Designing a nanobody against holo-[acyl-carrier-protein] synthase

The target is holo-[acyl-carrier-protein] synthase: MVYGIGCDLCSIARMEKSLLGPHGAVFARRVFGPAEQAALGLPLAEEEGTARRTAHTVASAAADFAAKEAFLKAAGTGLREPFSLCEIEAVRLPGGAPAYRFSGRSAQWVEARRLRAHLSLSHEDGMAMAYCILETET

The starting nanobody, numbered sequentially along its chain: QVQLVETGGGLVQPGGSLKLSCAASGSELSNIDVGWYRQAPGKQRELVATMFALGIGFSEDSVKGRFTISRDNAKNTVYLQMNSLKPEDTAVYYCNAVDGDEPGAQYWGQGTQVTVSS

This is the structural model for those sequences.
Amino acid sequence: MVYGIGCDLCSIARMEKSLLGPHGAVFARRVFGPAEQAALGLPLAEEEGTARRTAHTVASAAADFAAKEAFLKAAGTGLREPFSLCEIEAVRLPGGAPAYRFSGRSAQWVEARRLRAHLSLSHEDGMAMAYCILETET
Amino acid sequence: QVQLVETGGGLVQPGGSLKLSCAASGSELSNIDVGWYRQAPGKQRELVATMFALGIGFSEDSVKGRFTISRDNAKNTVYLQMNSLKPEDTAVYYCNAVDGDEPGAQYWGQGTQVTVSS
Repeated sequence: MVYGIGCDLCSIARMEKSLLGPHGAVFARRVFGPAEQAALGLPLAEEEGTARRTAHTVASAAADFAAKEAFLKAAGTGLREPFSLCEIEAVRLPGGAPAYRFSGRSAQWVEARRLRAHLSLSHEDGMAMAYCILETET
Repeated sequence: QVQLVETGGGLVQPGGSLKLSCAASGSELSNIDVGWYRQAPGKQRELVATMFALGIGFSEDSVKGRFTISRDNAKNTVYLQMNSLKPEDTAVYYCNAVDGDEPGAQYWGQGTQVTVSS
């Protein structure tokens, strides 16, 4: 049974401003979990990567952020206890398909309700989109 | 050009609360990151909370659980709710804006004094 659905759009340009700004390391650490930080190469070093590499990283970060927001909408709670953004990770499976990975108190919330979370990602023309379906296992 | 005006400072007893306001003009909050900093006499300026353009905010560990950052896009204003104030929170509080459209462009308000004493 569908427990909830949610979608979110994230501006790639706004994500870039936060990741490249003077507080980018705090942003990266508070928003993205360890698997996401490793996959994205966060925090971004003060050394400037190529424009193409940085643009790809920012677009992927925007999609991962949208995935967290889409989950929170599907959960129907917004960002509040027990959730932390860094505990709601968007990862890539072998073959490239996106999936959620939960940890900490956010994982406990999902497990207590026996939910499965499904994720779809897309981006085009400066916007990343995520779509989340939460369904009950039983 | 971003302009920032802080208000809401004052004298308060230990354990009390204050709410600071940072009114921005010249850019919308969705385009800028806004930080709250404080500077006590003889000390370096310290970041205490940040509101990111994406609409999420974090308080630093030194004030976590006591200070909460928020924003009202309609008023183009960022707030710092300060609870359970301690004498060591006495400082001039500044807001800072970072405009991502021009790298290195930072804007500061004039500051507002917060004094916590008996």

Every structure and outcome here is a computed prediction, untested by experiment.

1. We begin with three swaps in the binder: F52R, V98T and Q106Y. F52, in CDR2, lies against target S18, H23 and F27, while in CDR3, V98 rests on target P22 and Q106 grazes it. With these swaps, the binder is predicted to bind far less strongly. It has no reliable placement on the target, so we cannot read new contacts. Trading an aromatic ring for a positive charge is a plausible cause. The starting design remains the parent, the best so far, on which we build.

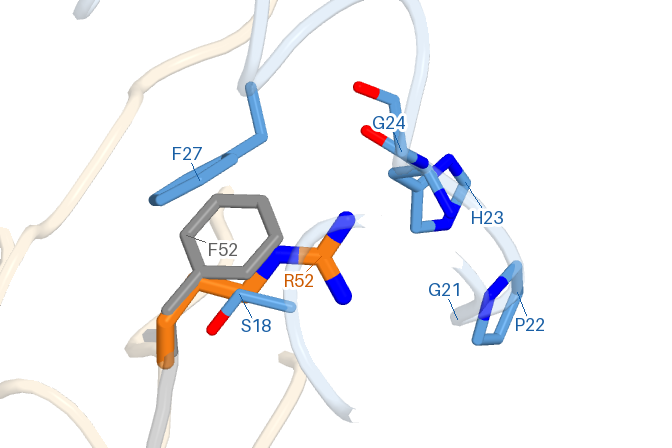
F52R beside target S18, H23 and F27, with the old side chain gray, the new one orange and target residues blue. Here and below, any dashes link polar atoms that lie close in one sampled model; only those that persist from model to model count as bonds in the text.

2. Next come G100Q and D101W in CDR3. G100 brushes target K17, and D101 forms a salt bridge with it. After these swaps, the binder is expected to bind more loosely, so we keep the parent. Q100 lies along target K17 and hydrogen-bonds to S18, and W101 meets target A13. These gains apparently fail to repay the loss of the salt bridge and of the hydrogen bonds from binder N31 and D33.

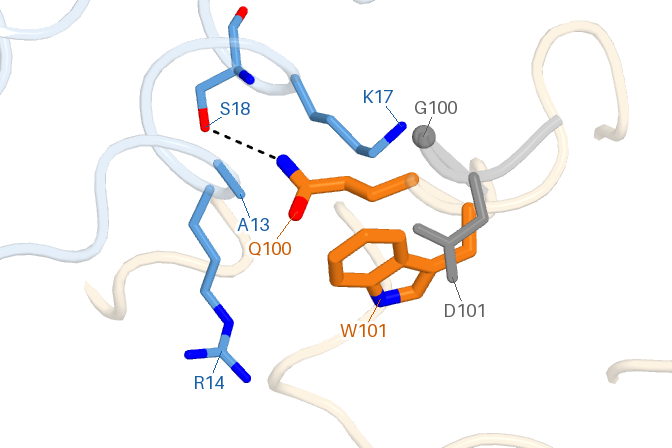
G100Q and D101W with target A13, K17 and S18.

3. This candidate combines S30G, D33T, F52E and L54F. In CDR1, the S30 backbone hydrogen-bonds to target R14, and D33 to target S18. F52 and L54 share target F27, with L54 also reaching R14, M15 and F65. Relative to the parent, the set is predicted to be highly detrimental to binding. No dependable complex emerges. A carboxylate at 52 probably suits this nonpolar patch poorly, though any of the swaps could contribute.

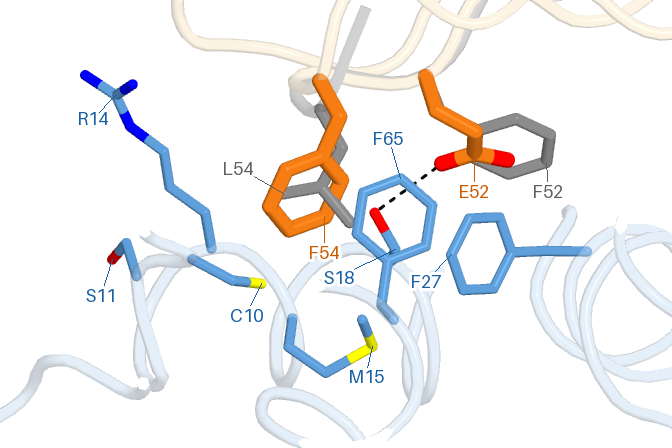
L54F and F52E among target R14, M15, F27 and F65.

4. Now take S30T, N31Q, D33K and G100A. Binder S30, N31 and D33 hydrogen-bond to target R14, K17 and S18 respectively, and G100 skims K17. In this candidate, predicted recognition of the target is poorer than in the parent. Q31 still bonds to target K17 and K33 finds the backbone of target P22, but T30 only leans on R14. Binder L54 also loses target F65, so the swaps may disturb the neighboring hydrophobic contacts.

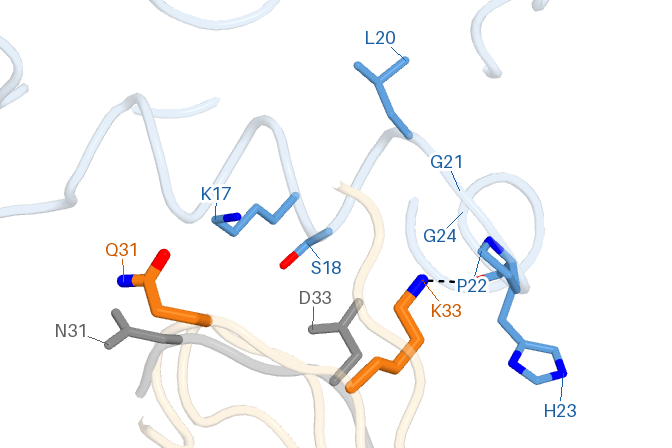
D33K and N31Q near target K17, S18 and P22.

5. Consider D33E, A53I and V98I. D33 bonds to target S18, A53 hardly reaches target R14 and S18, and V98 sits on target P22. After these swaps, the binder is predicted to hold the target more tightly than the parent does. The longer E33 hydrogen-bonds to target H23, I53 lies against target R14 and K17, and I98 keeps P22. Covering the hydrocarbon stems of those basic residues may help, outweighing contacts lost by binder N31, Y37 and T50, but no swap is tested alone. All three carry forward.

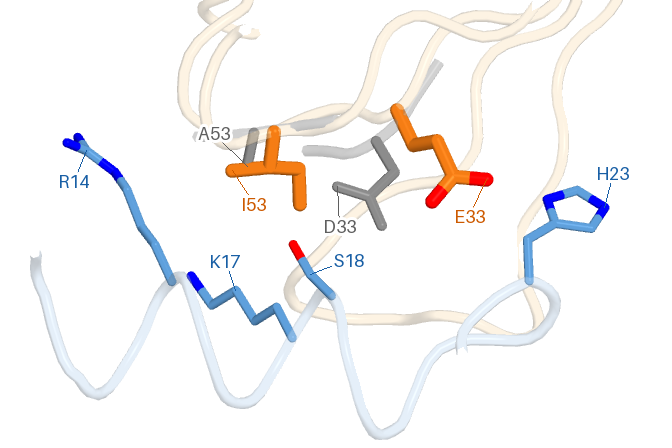
A53I and D33E with target R14, K17, S18 and H23.

6. On this new parent we try F52N, L54R and D101P. F52 touches target H23 and F27, L54 nestles among target R14, M15, F27 and F65, and D101 pairs with target K17. Edited this way, the binder is expected to bind much less strongly. Its position on the target becomes uncertain. The likely trouble is that two hydrophobic side chains turn polar, one bringing positive charge toward target R14.

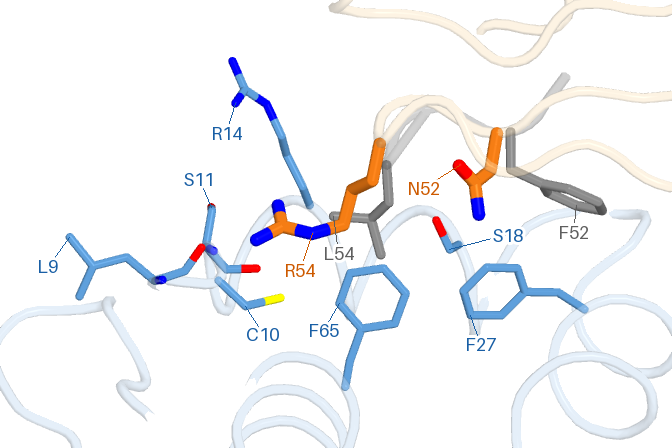
L54R and F52N, overlaid on the parent's pose, near target R14, F27 and F65.

7. Here the swaps are I53V and D101S. I53 rests on target R14 and K17, and D101 makes the salt bridge to K17. Afterward, the binder is predicted to bind about as before, and the parent stays. V53 keeps both neighbors, while S101 scarcely reaches target K17. Binder Y37 replaces E33 in bonding to target H23, and binder D61 pairs with target R30. The K17 bridge thus seems dispensable, at least when other contacts compensate.

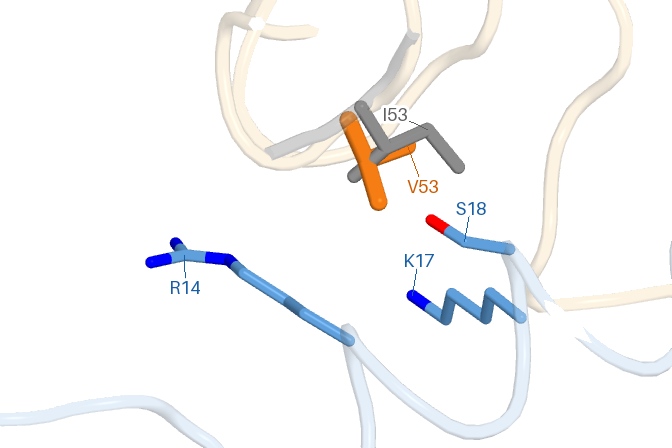
I53V beside target R14, K17 and S18.

8. We turn to F52W, I53L, S59D and I98L. F52 contacts target H23 and F27, I53 target R14 and K17, and I98 target P22, while the S59 backbone bonds to target R30. The combination is predicted to be detrimental to binding. W52 adds target V26 and L98 keeps P22, but L53 loses target R14, D59 has no lasting contact, and binder S30 drops a hydrogen bond to R14. The larger ring seems to fit, perhaps at its neighbors' expense.

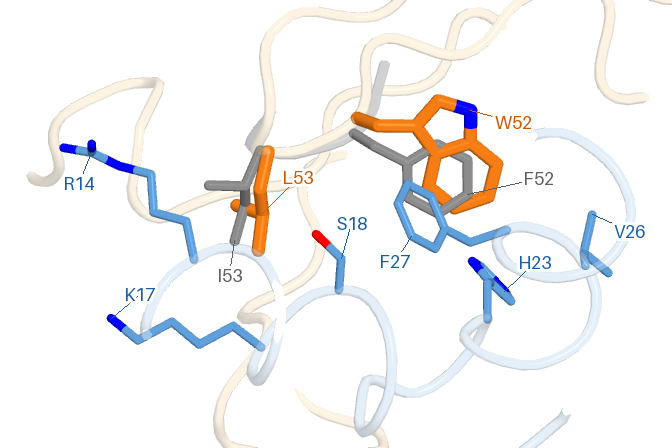
F52W and I53L with target R14, K17, H23, V26 and F27.

9. The next candidate carries L54Q, F58D and G100Q. L54 touches target R14, M15, F27 and F65, F58 covers target R30 and V31, and G100 just meets target K17. Here, computed recognition is poorer than in the parent. Q54 bonds to target S18 and keeps F27 and F65, but loses R14 and M15. D58 exchanges target V31 for V26, and Q100 settles against target K17. The new contacts probably cannot replace the lost hydrophobic burial.

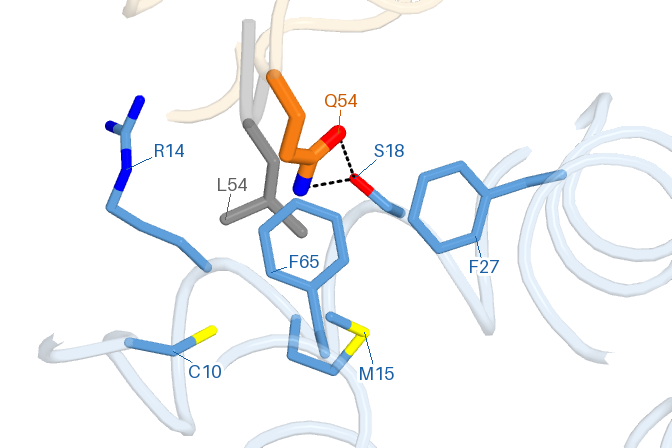
L54Q among target M15, S18, F27 and F65.

10. Now we try N31S, I56P and F58S. N31 hydrogen-bonds to target K17, I56 sits against target F65 and L85, and F58 against target R30 and V31. After these swaps, the binder is predicted to hold on far more loosely than the parent. S31 makes no stable contact, P56 touches target V31 and L85 but leaves F65, and S58 only grazes target V26 and R30. Both candidates that remove F58 fare badly, suggesting that its ring matters, though proline may also strain CDR2.

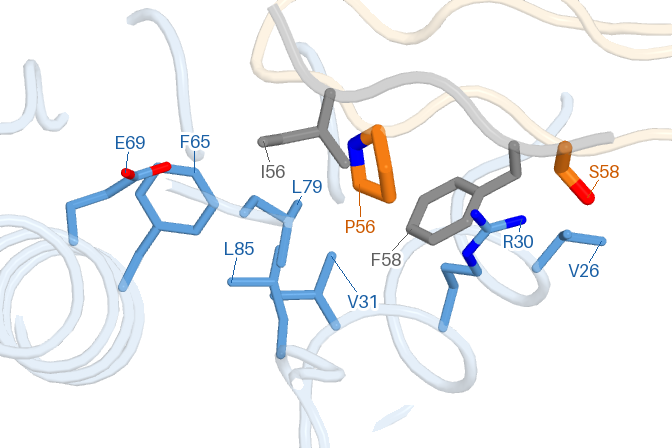
I56P and F58S near target R30, V31, F65 and L85.

11. Take S30F, F52S, I53T and L54S together. S30 hydrogen-bonds to target R14, and binder residues 52 to 54 cover target R14, M15, K17, H23, F27 and F65. With these swaps, the binder is expected to bind far less strongly. No trustworthy bound arrangement appears. Small hydroxyl-bearing side chains presumably leave CDR2 too little nonpolar surface, and the effect of F30 cannot be separated.

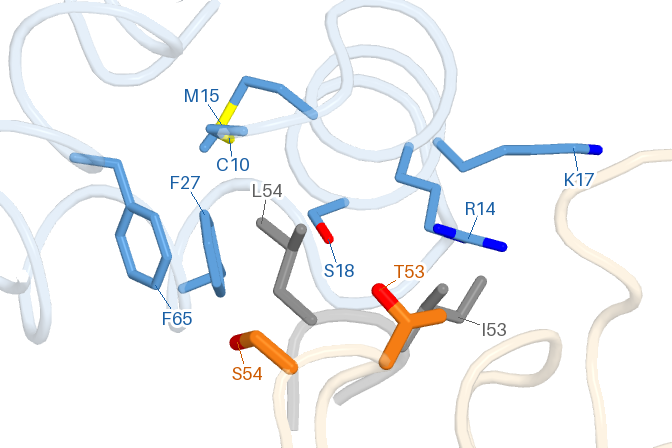
L54S and I53T with target R14, M15, K17, F27 and F65.

12. This candidate pairs S30E with I53Y. S30 bonds to target R14 through both backbone and side chain, and I53 lies on target R14 and K17. After the swaps, predicted binding is much as before, so the parent stays. E30 keeps the backbone bond and rests against target R14, Y53 adds target S18, and binder E33 loses its bond to target H23. Position 53 appears to have room for a ring, with no net gain here.

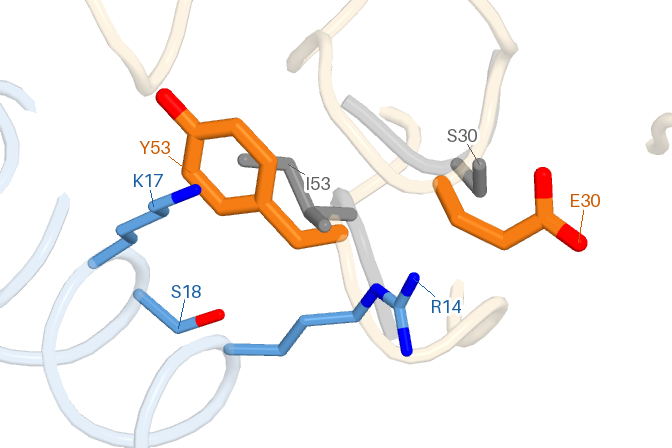
I53Y and S30E beside target R14, K17 and S18.

13. Next are N31E, F52L and L54Q. N31 bonds to target K17, F52 touches target H23 and F27, and L54 occupies the patch around target M15 and F65. Relative to the parent, these swaps are predicted to harm binding severely. The binder cannot be placed with confidence. Candidate 9 keeps a defined complex despite L54Q, so suspicion falls on F52L or N31E. Hydrophobicity without a ring may be insufficient at 52.

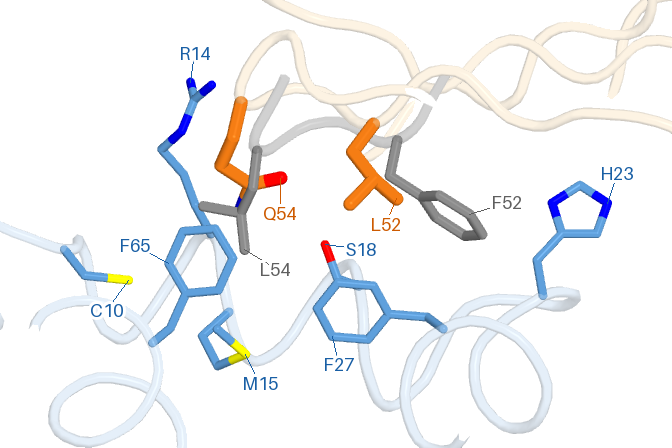
L54Q and F52L among target M15, H23, F27 and F65.

14. Consider E33N, I53A, I56V and I98V. E33 bonds to target H23, while I53 touches target R14 and K17, I56 target F65 and L85, and I98 target P22. In this candidate, predicted recognition roughly equals that of the parent, which we keep. N33 bonds to the target backbone at K17 and P22, A53 makes a backbone hydrogen bond with target S18, and both valines retain their partners. Added contacts from binder S30, Y37 and F52 may offset the smaller side chains.

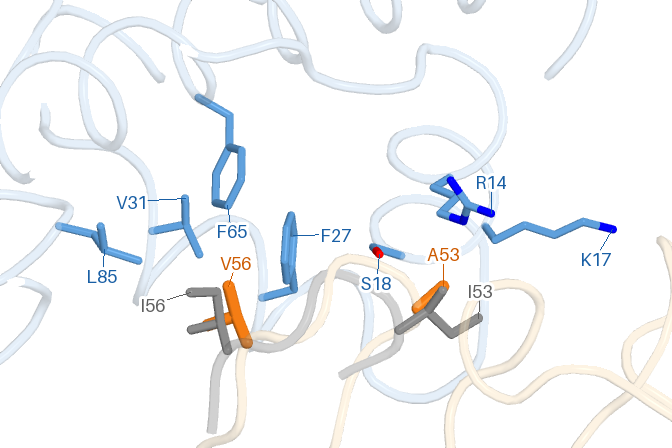
I56V and I53A with target R14, K17, S18, F65 and L85.

15. Now I56V comes with G104N. I56 rests on target F65 and L85, while G104, in CDR3, has no lasting target contact. After these swaps, the binder is predicted to grip the target more tightly than the parent does. V56 touches the same residues, and N104 still has no steady partner, so the contacts do not explain the gain. Both swaps carry forward.

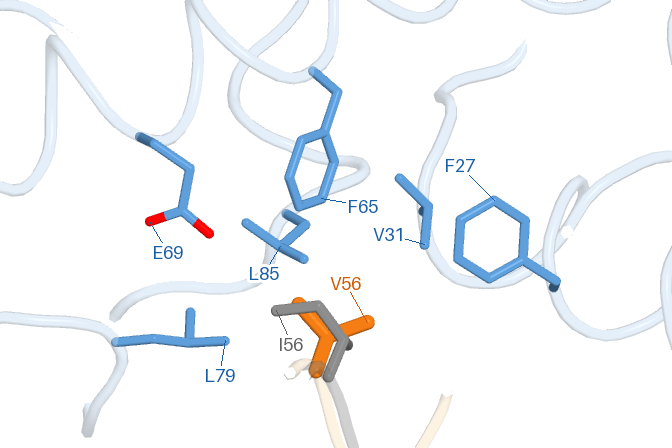
I56V beside target F65 and L85.

16. We next try G100I and P103V. G100 lightly touches target K17, and P103 does the same at target P22. So edited, the binder is expected to bind less strongly, and the parent stays. I100 presses against target K17, V103 loses touch with the target, and binder N31 loses its hydrogen bond to K17. That loss may matter, and replacing a glycine and a proline could also reshape CDR3.

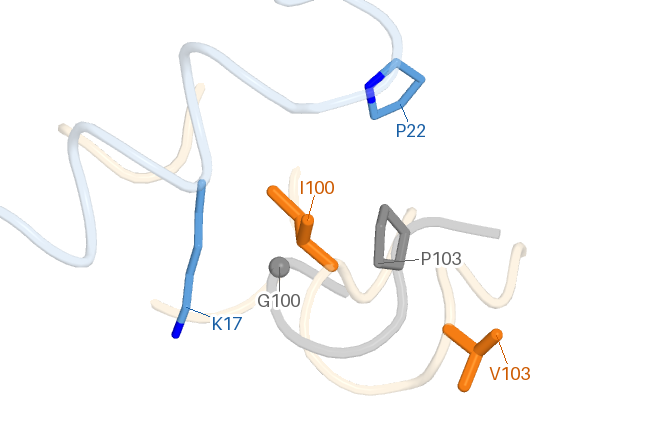
G100I and P103V near target K17 and P22.

17. This candidate combines L29V, F52Y, G100L and E102R. F52 lies against target H23 and F27, G100 brushes target K17, and neither L29 nor E102 has a steady partner. The set is predicted to benefit binding relative to the parent. Y52 keeps target F27 and hydrogen-bonds to R30, L100 lies along target K17, and V29 and R102 remain unengaged. Binder N31 switches from target K17 to R14, which also bonds to the backbone of binder I53. Together these gains may outweigh repulsion as binder R71 nears target R14. All four swaps are kept.

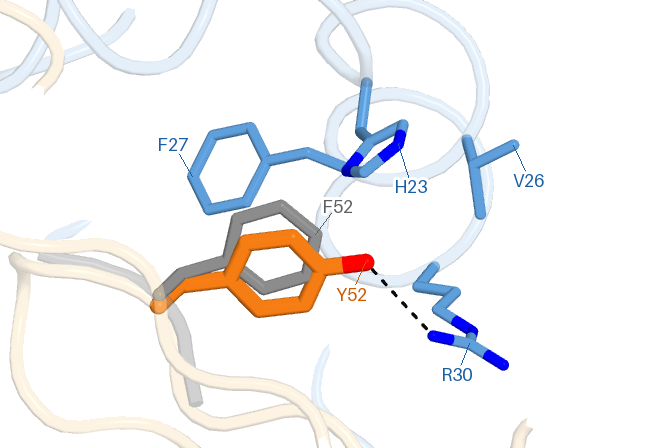
F52Y with target H23, V26, F27 and R30.

Candidate 17 is the best overall, and is predicted to bind far better than the starting design. It carries L29V, D33E, F52Y, A53I, I56V, V98I, G100L, E102R and G104N.

Its sequence is: QVQLVETGGGLVQPGGSLKLSCAASGSEVSNIEVGWYRQAPGKQRELVATMYILGVGFSEDSVKGRFTISRDNAKNTVYLQMNSLKPEDTAVYYCNAIDLDRPNAQYWGQGTQVTVSS

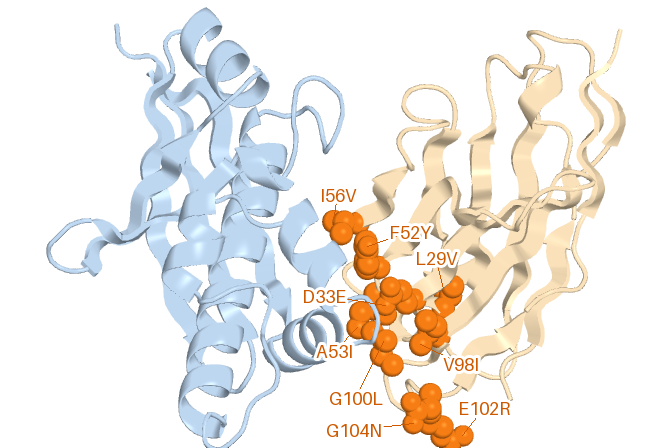
The whole final complex, with the target pale blue, the binder pale orange and side chains changed from the start as orange spheres.

So what does this target want? The predictions favor a hydrophobic CDR2 laid across its helices. That means phenylalanine or tyrosine at binder position 52 against target F27, leucine at 54 among target M15, F27 and F65, valine or isoleucine at 56 against target F65 and L85, and phenylalanine at 58 over target R30 and V31.

Around that core, the favored binder offers hydrogen bonds from 30 and 31 to target R14 and from 33 to target H23, an aliphatic side chain at 98 on target P22, and acids at 60 and 101 facing target R30 and K17, though the acid at 101 appears replaceable. Position 53 accepts several sizes, with isoleucine in the best design. Leucine at 100 covers target K17, but that contact also appears in losing candidates and guarantees nothing.

Because the swaps come in groups, these preferences are inferences. Above all, the predictions argue against removing the aromatic ring at 52, and against putting polar or charged side chains in place of L54 or F58.